# Side-chain swaps in a ferritin minibinder

The target is ferritin from Bacillota.

Target sequence: MVPPHQMDEVCTLDERLLVLREDLIGELAAINQYQRHAMETMDPRLREIFCRNMNDEKEHVAELMHAIMMLDPVQHRRMMEMMGQMPGMPPLPPLPPGSPGMPGGPGTTPYGLAVEEGKKK

Starting binder sequence: SSEFIEALLESLLESFKRSFRRTIAAFDEIEPSSGSSSSISSSRRAVERSFEVRFDDFERRFERLQRLREAE

Predicted starting complex, target first:
Amino acid sequence: MVPPHQMDEVCTLDERLLVLREDLIGELAAINQYQRHAMETMDPRLREIFCRNMNDEKEHVAELMHAIMMLDPVQHRRMMEMMGQMPGMPPLPPLPPGSPGMPGGPGTTPYGLAVEEGKKK
Amino acid sequence: SSEFIEALLESLLESFKRSFRRTIAAFDEIEPSSGSSSSISSSRRAVERSFEVRFDDFERRFERLQRLREAE
């Protein structure tokens, strides 16, 4: 019989994730709406405002994805894998030690992140 | 605890309010100088509807988080 805590990591069924994901969908839709408005307007002042608003929504997307990864270990792992494949990207900050859903337990991460962070020779 | 998520959503809502005010201020500045331009007025109404939908979505999400807290 599989231990119950292992089943929880396979499928994260936290209703708070539904709320965060619904908001993320809305933010992405808003980015598209601002882009369409910026492309449609002939007024350069309005275009600048729409582009600024669109870029602000990208920050919201990042904040929401971060919150989702804090609650969803599978989502966190997949993001780390993707970011590790992107040349020139700075490494992501490590999760705090002992965070729920961290593989390998305290002091290490299977993602290869944070092993060198904070080291002083 | 849902407190971190509520704080995040509140921060996003305040950011949406700032974006809304900034956008409306831009339309207010342009619309009087454009006079009777129906293109600007039409754009303004479409943008206002977009913000209304987003504010409604935020309200629904806050209500859902509150119900989750009360069920705990």

All structures and binding changes here are computed predictions for each variant, not measurements.

## 1. F27→R and A46→R

Binder F27, in helix 1, packs against target L46 and F50, while binder A46, in helix 2, has no stable contact. The modeled complex suggests that this mutant binds more loosely than the starting design, which remains the reference (the best design so far). No reliable pose emerges. Placing a charge against a hydrophobic patch may be costly, but the two swaps cannot be separated.

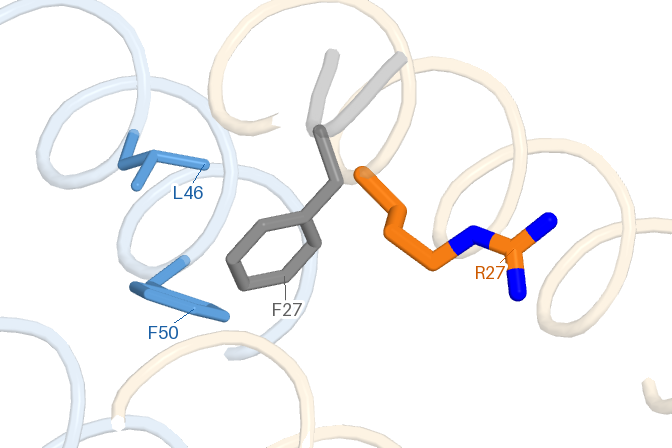
F27→R near target L46 and F50, overlaid on the earlier pose, with the old side chain gray, the new one orange and target residues blue. In every panel, a dashed line is a polar contact in that particular model; some don't hold up in repeat predictions, and the text doesn't count them.

## 2. I40→V

Binder I40, in helix 2, grazes target L46. The prediction is probably no real difference in affinity, so the reference stands. The shorter valine loses this marginal contact, which apparently matters little, and binder E29 gains a salt bridge to target R45.

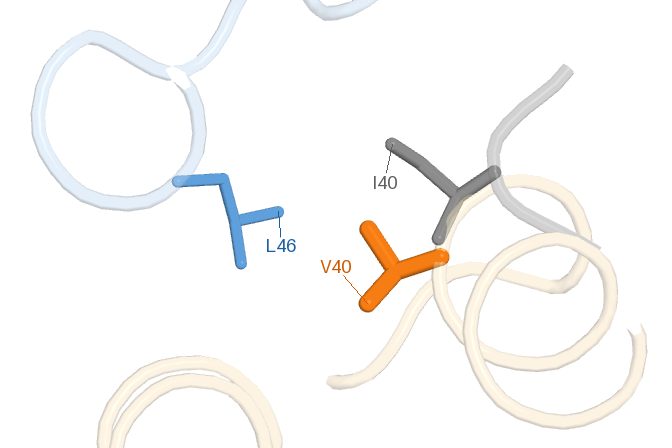
I40→V near target L46.

## 3. A46→E

Binder A46 has no lasting contact with the target. According to the prediction, glutamate here makes the binder better at holding ferritin, and this mutant becomes the reference. E46 only brushes target H37, too little contact to explain the gain.

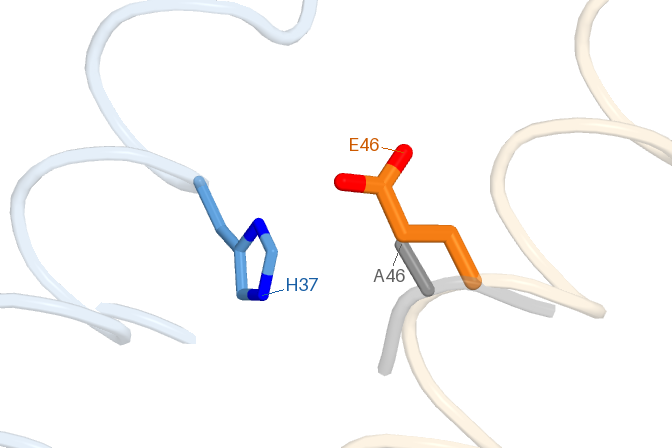
A46→E near target H37.

## 4. F4→L and I30→F

In helix 1, binder F4 rests on target A67, and binder I30 on target D43 and L46. With both swaps, binding is expected to decrease, and neither is kept. L4 makes no stable contact, F30 lies against target R45 and L46, and binder S2 gains a hydrogen bond to target R16. Leucine may be too short to reach A67, or the ring may fit poorly at position 30.

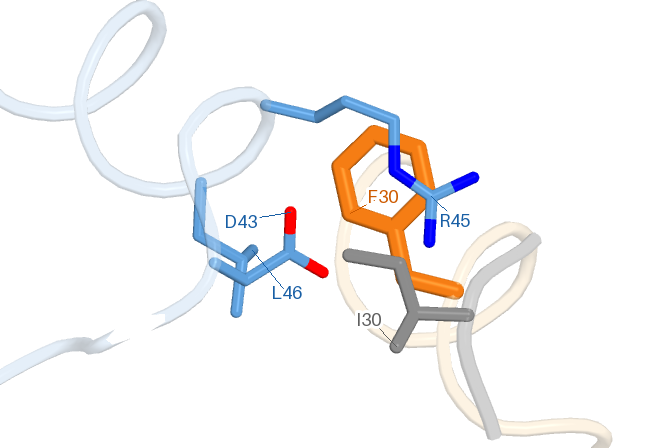
I30→F near target D43, R45 and L46.

## 5. I5→V and L68→I

Binder I5, early in helix 1, contacts target R16 and L20, and binder L68, late in helix 2, contacts target E15. Predicted affinity improves, and both swaps enter the reference. V5 keeps the same partners, I68 reaches R16 as well as E15, and binder R61 now packs against target V19. These small shape changes may seat this end of the binder more snugly, though neither is tested alone.

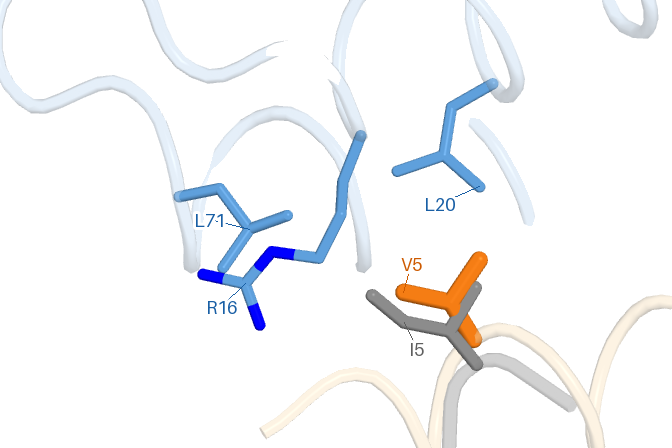
I5→V near target R16, L20 and L71, with the old binder overlaid on the new pose.

## 6. L13→Q and Q66→E

Neither binder L13 (helix 1) nor Q66 (helix 2) consistently touches the target. The modeled complex suggests essentially unchanged binding, and the reference stays. The new side chains also lack stable contacts, which probably explains why the added polarity and charge are tolerated.

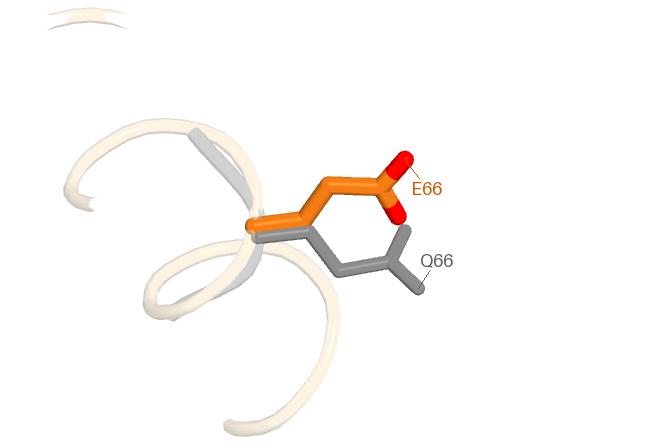
Q66→E, with the old binder overlaid on the new pose and no target residue close enough to draw.

## 7. L13→F and S50→E

Binder L13 lies off the interface, and binder S50, in helix 2, grazes target Q33. The predicted result is a large gain in affinity, and both swaps are carried forward. E50 packs against target Q33 and H37, hydrogen-bonds to H37 and forms a salt bridge with target R36. F13 has no stable target contact. The longer, acidic side chain reaching a polar, basic patch is the likelier cause, although an indirect effect of F13 remains possible.

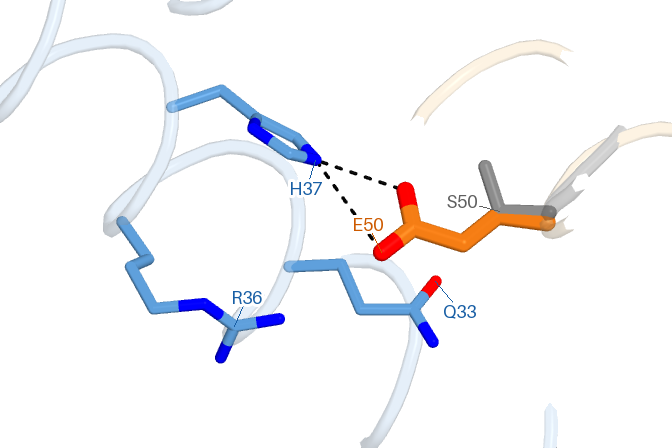
S50→E near target Q33, R36 and H37.

## 8. I40→Y and E50→S

Binder I40 lightly touches target L46, while binder E50 engages target Q33, R36 and H37. According to the prediction, this mutant is far worse at holding the target, and it is dropped. Y40 lies against target D43. S50 merely brushes Q33 and H37, without the salt bridge or hydrogen bond. This supports an important role for E50, though the tyrosine may share responsibility.

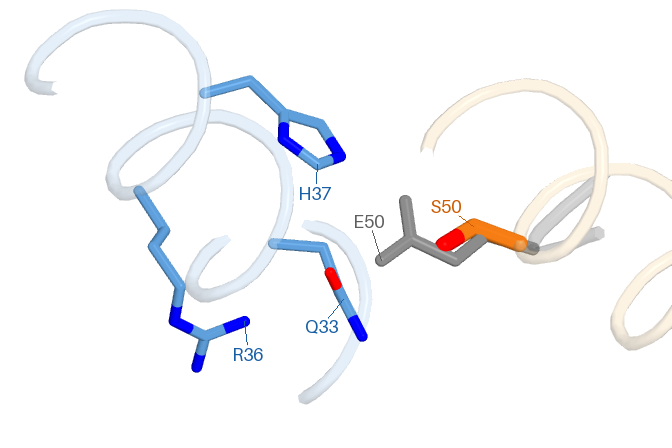
E50→S near target Q33, R36 and H37.

## 9. S15→Y and I68→R

Binder S15, in helix 1, packs against and hydrogen-bonds to target H60, and binder I68 contacts target E15 and R16. Binding is expected to fall sharply with these swaps, so the reference stands. Y15 touches target D56 and H60 but loses the hydrogen bond. R68 forms a salt bridge with E15 but leaves R16. The new ion pair apparently cannot offset the lost interactions or the added bulk.

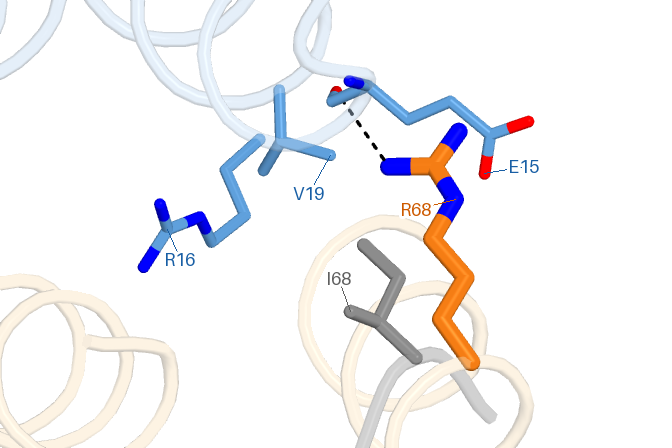
I68→R near target E15, R16 and V19.

## 10. S15→R and T23→S

In helix 1, binder S15 hydrogen-bonds to target H60, and binder T23 to target N53. Predicted affinity is reduced, and neither swap is kept. R15 still touches H60 and pairs with target E63, but the hydrogen bond disappears. S23 keeps its bond to N53, and binder S19 gains a backbone hydrogen bond with that residue. Both replacements at position 15 lose the H60 bond, suggesting that a small hydroxyl suits the site, though neither is isolated.

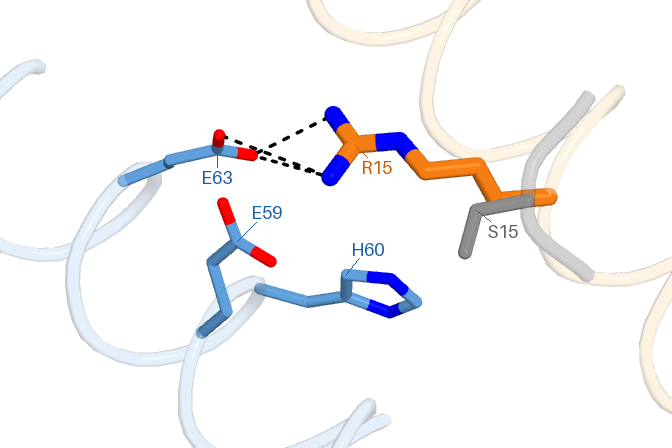
S15→R near target E59, H60 and E63.

## 11. I30→N

Binder I30 packs against target D43, R45 and L46. The modeled complex suggests that asparagine loosens binding, leaving the reference in place. N30 hydrogen-bonds to D43 but gives up the packing. This single swap implies that a well-fitted nonpolar side chain is worth more here than one polar bond, despite the charged neighbors.

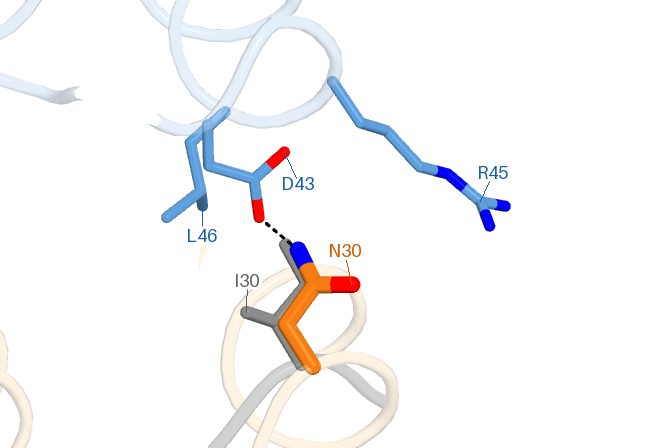
I30→N near target D43, R45 and L46.

## 12. S2→W and A26→M

In helix 1, binder S2 grazes target R16, and binder A26 grazes target L46 and I49. The prediction points to a probable loss in affinity, and the mutant is set aside. W2 still hardly touches R16, while M26 packs against target R45, L46 and I49. However, binder R61 loses target V19 and binder I68 loses target R16. Extra bulk may improve local packing at the expense of the fit elsewhere.

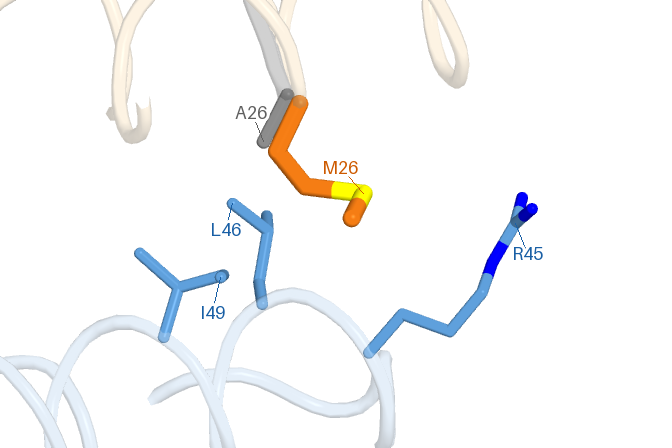
A26→M near target R45, L46 and I49.

## 13. T23→Y and I30→E

Binder T23 hydrogen-bonds to target N53, and binder I30 sits against target D43, R45 and L46. According to the prediction, these swaps make the binder far worse at holding the target, and both are discarded. Y23 keeps the N53 bond and adds target I49. E30 forms a salt bridge with R45 but loses L46 and sits near the like-charged D43.

The pose shifts. Binder S11, R18 and E50 gain contacts, while binder S1, V5 and L12 lose target R16, L20 and L64, respectively. Tyrosine's bulk, charge repulsion or both may displace helix 1.

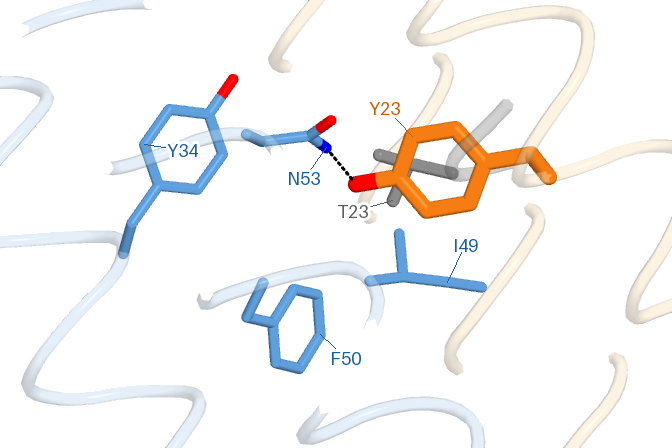
T23→Y near target Y34, I49, F50 and N53.

## 14. R22→F and A26→E

Binder R22, in helix 1, forms a salt bridge with target D56, hydrogen-bonds to N53, and packs against I49 and the like-charged R52. Binder A26 brushes target L46 and I49. Binding is expected to decrease with this pair, so the reference is retained. F22 only grazes I49. E26 packs against target R45, L46 and I49 and pairs with R45, but approaches the acidic D43.

Binder S15 and I30 also lose some packing, and binder E50 loses its salt bridge. Removing arginine's polar network is a plausible cause, though E26 may contribute.

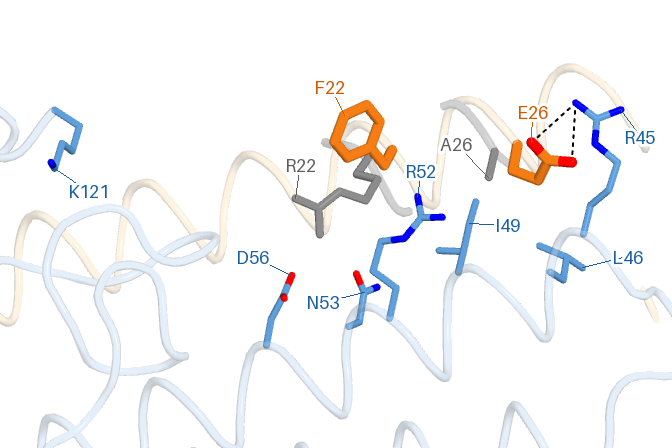
R22→F and A26→E near target R45, L46, I49, R52, N53, D56 and K121.

## 15. F16→L

Binder F16, in helix 1, touches target E27, E57 and H60 in the starting design but has no stable contact in the reference. Predicted affinity is about unchanged, and the swap is not adopted. L16 also stays clear of the target, so the ring seems dispensable. Elsewhere, binder R54 and F58 gain contacts with target Y34 and D23, respectively, while binder S15 loses packing against H60.

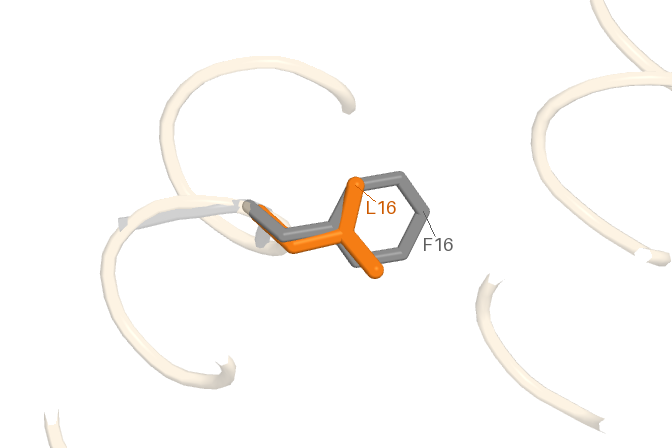
F16→L, with no target residue close enough to draw.

## 16. F51→Y and L65→H

In helix 2, binder F51 grazes target Y34, and binder L65 rests on target V19. The modeled complex suggests looser binding, and the reference stands. Y51 packs against and hydrogen-bonds to Y34, binder R54 also bonds to Y34, and H65 keeps V19. However, binder E50 and R54 lose their salt bridges to target R36 and E27, respectively, and binder S15 loses packing against H60. These losses may outweigh the new bonds.

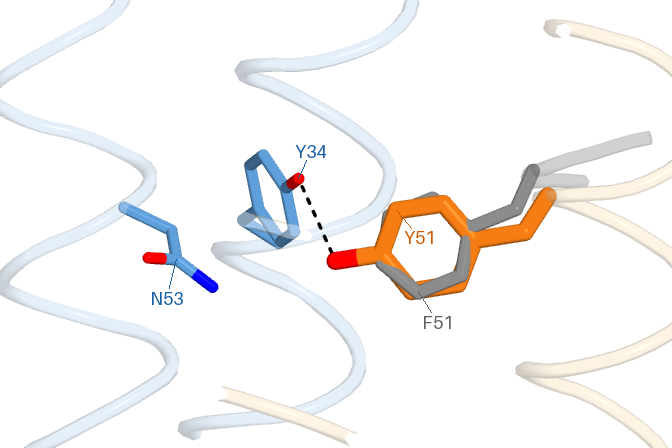
F51→Y near target Y34 and N53.

## 17. S1→L and S19→N

Binder S1, at the N-terminus, makes a backbone hydrogen bond with target R16. Binder S19, in helix 1, packs against and hydrogen-bonds to target N53. The prediction is probably a loss in affinity, and neither swap is kept. L1 contacts target L71 instead, and N19 touches N53 without bonding. Binder S2 picks up a bond to R16, so the missing N53 bond may matter more.

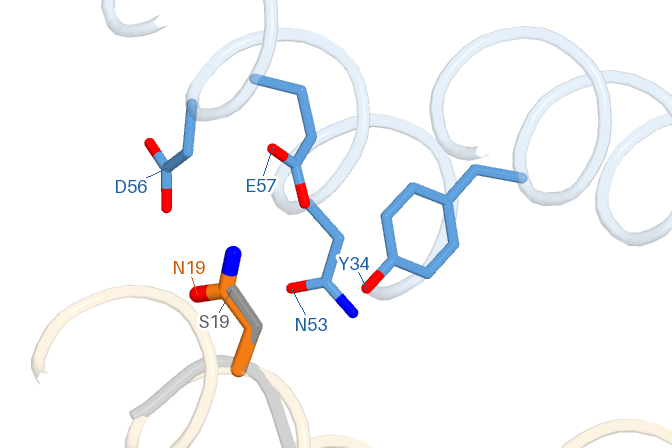
S19→N near target Y34, N53, D56 and E57.

## Final design and interface preferences

The best design is mutant 7, carrying I5→V, L13→F, A46→E, S50→E and L68→I. It is predicted to bind far better than the starting design, with a confidently modeled interface.

Final binder sequence: SSEFVEALLESLFESFKRSFRRTIAAFDEIEPSSGSSSSISSSRREVEREFEVRFDDFERRFERLQRIREAE

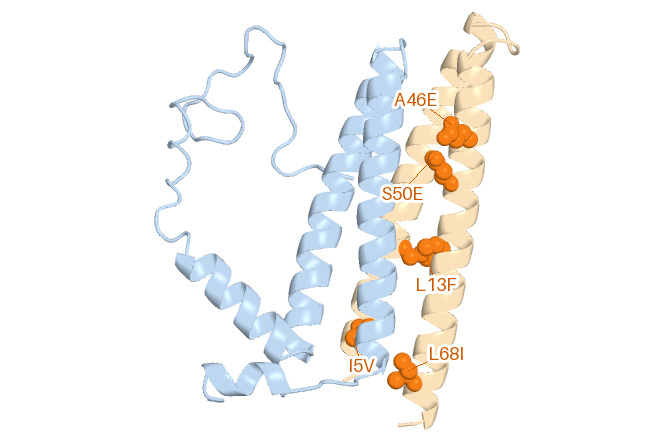
The final complex, with the target pale blue, the binder pale orange and side chains that differ from the start as orange spheres.

Along binder helix 1, the predictions favor nonpolar side chains at both ends. F4, V5, L8 and L12 cover the target surface around L20, L64 and A67, while F27 and I30 meet the patch around target L46 and F50. Between them, small hydroxyls at binder positions 15, 19 and 23 bond to target H60 and N53, and binder R22 pairs with target D56.

On helix 2, the predictions favor glutamates at binder positions 46 and 50, near target H37, with E50 also reaching R36. Binder R54 and R64 pair with the target's acidic residues, and binder L65 and I68 pack around target V19, E15 and R16.

The predictions disfavor polar replacements for binder I30 and, less certainly because the swaps come in pairs, bulky residues at binder positions 15, 23 and 26. A new salt bridge or hydrogen bond offers no expected benefit in these mutants when it comes at the cost of established contacts.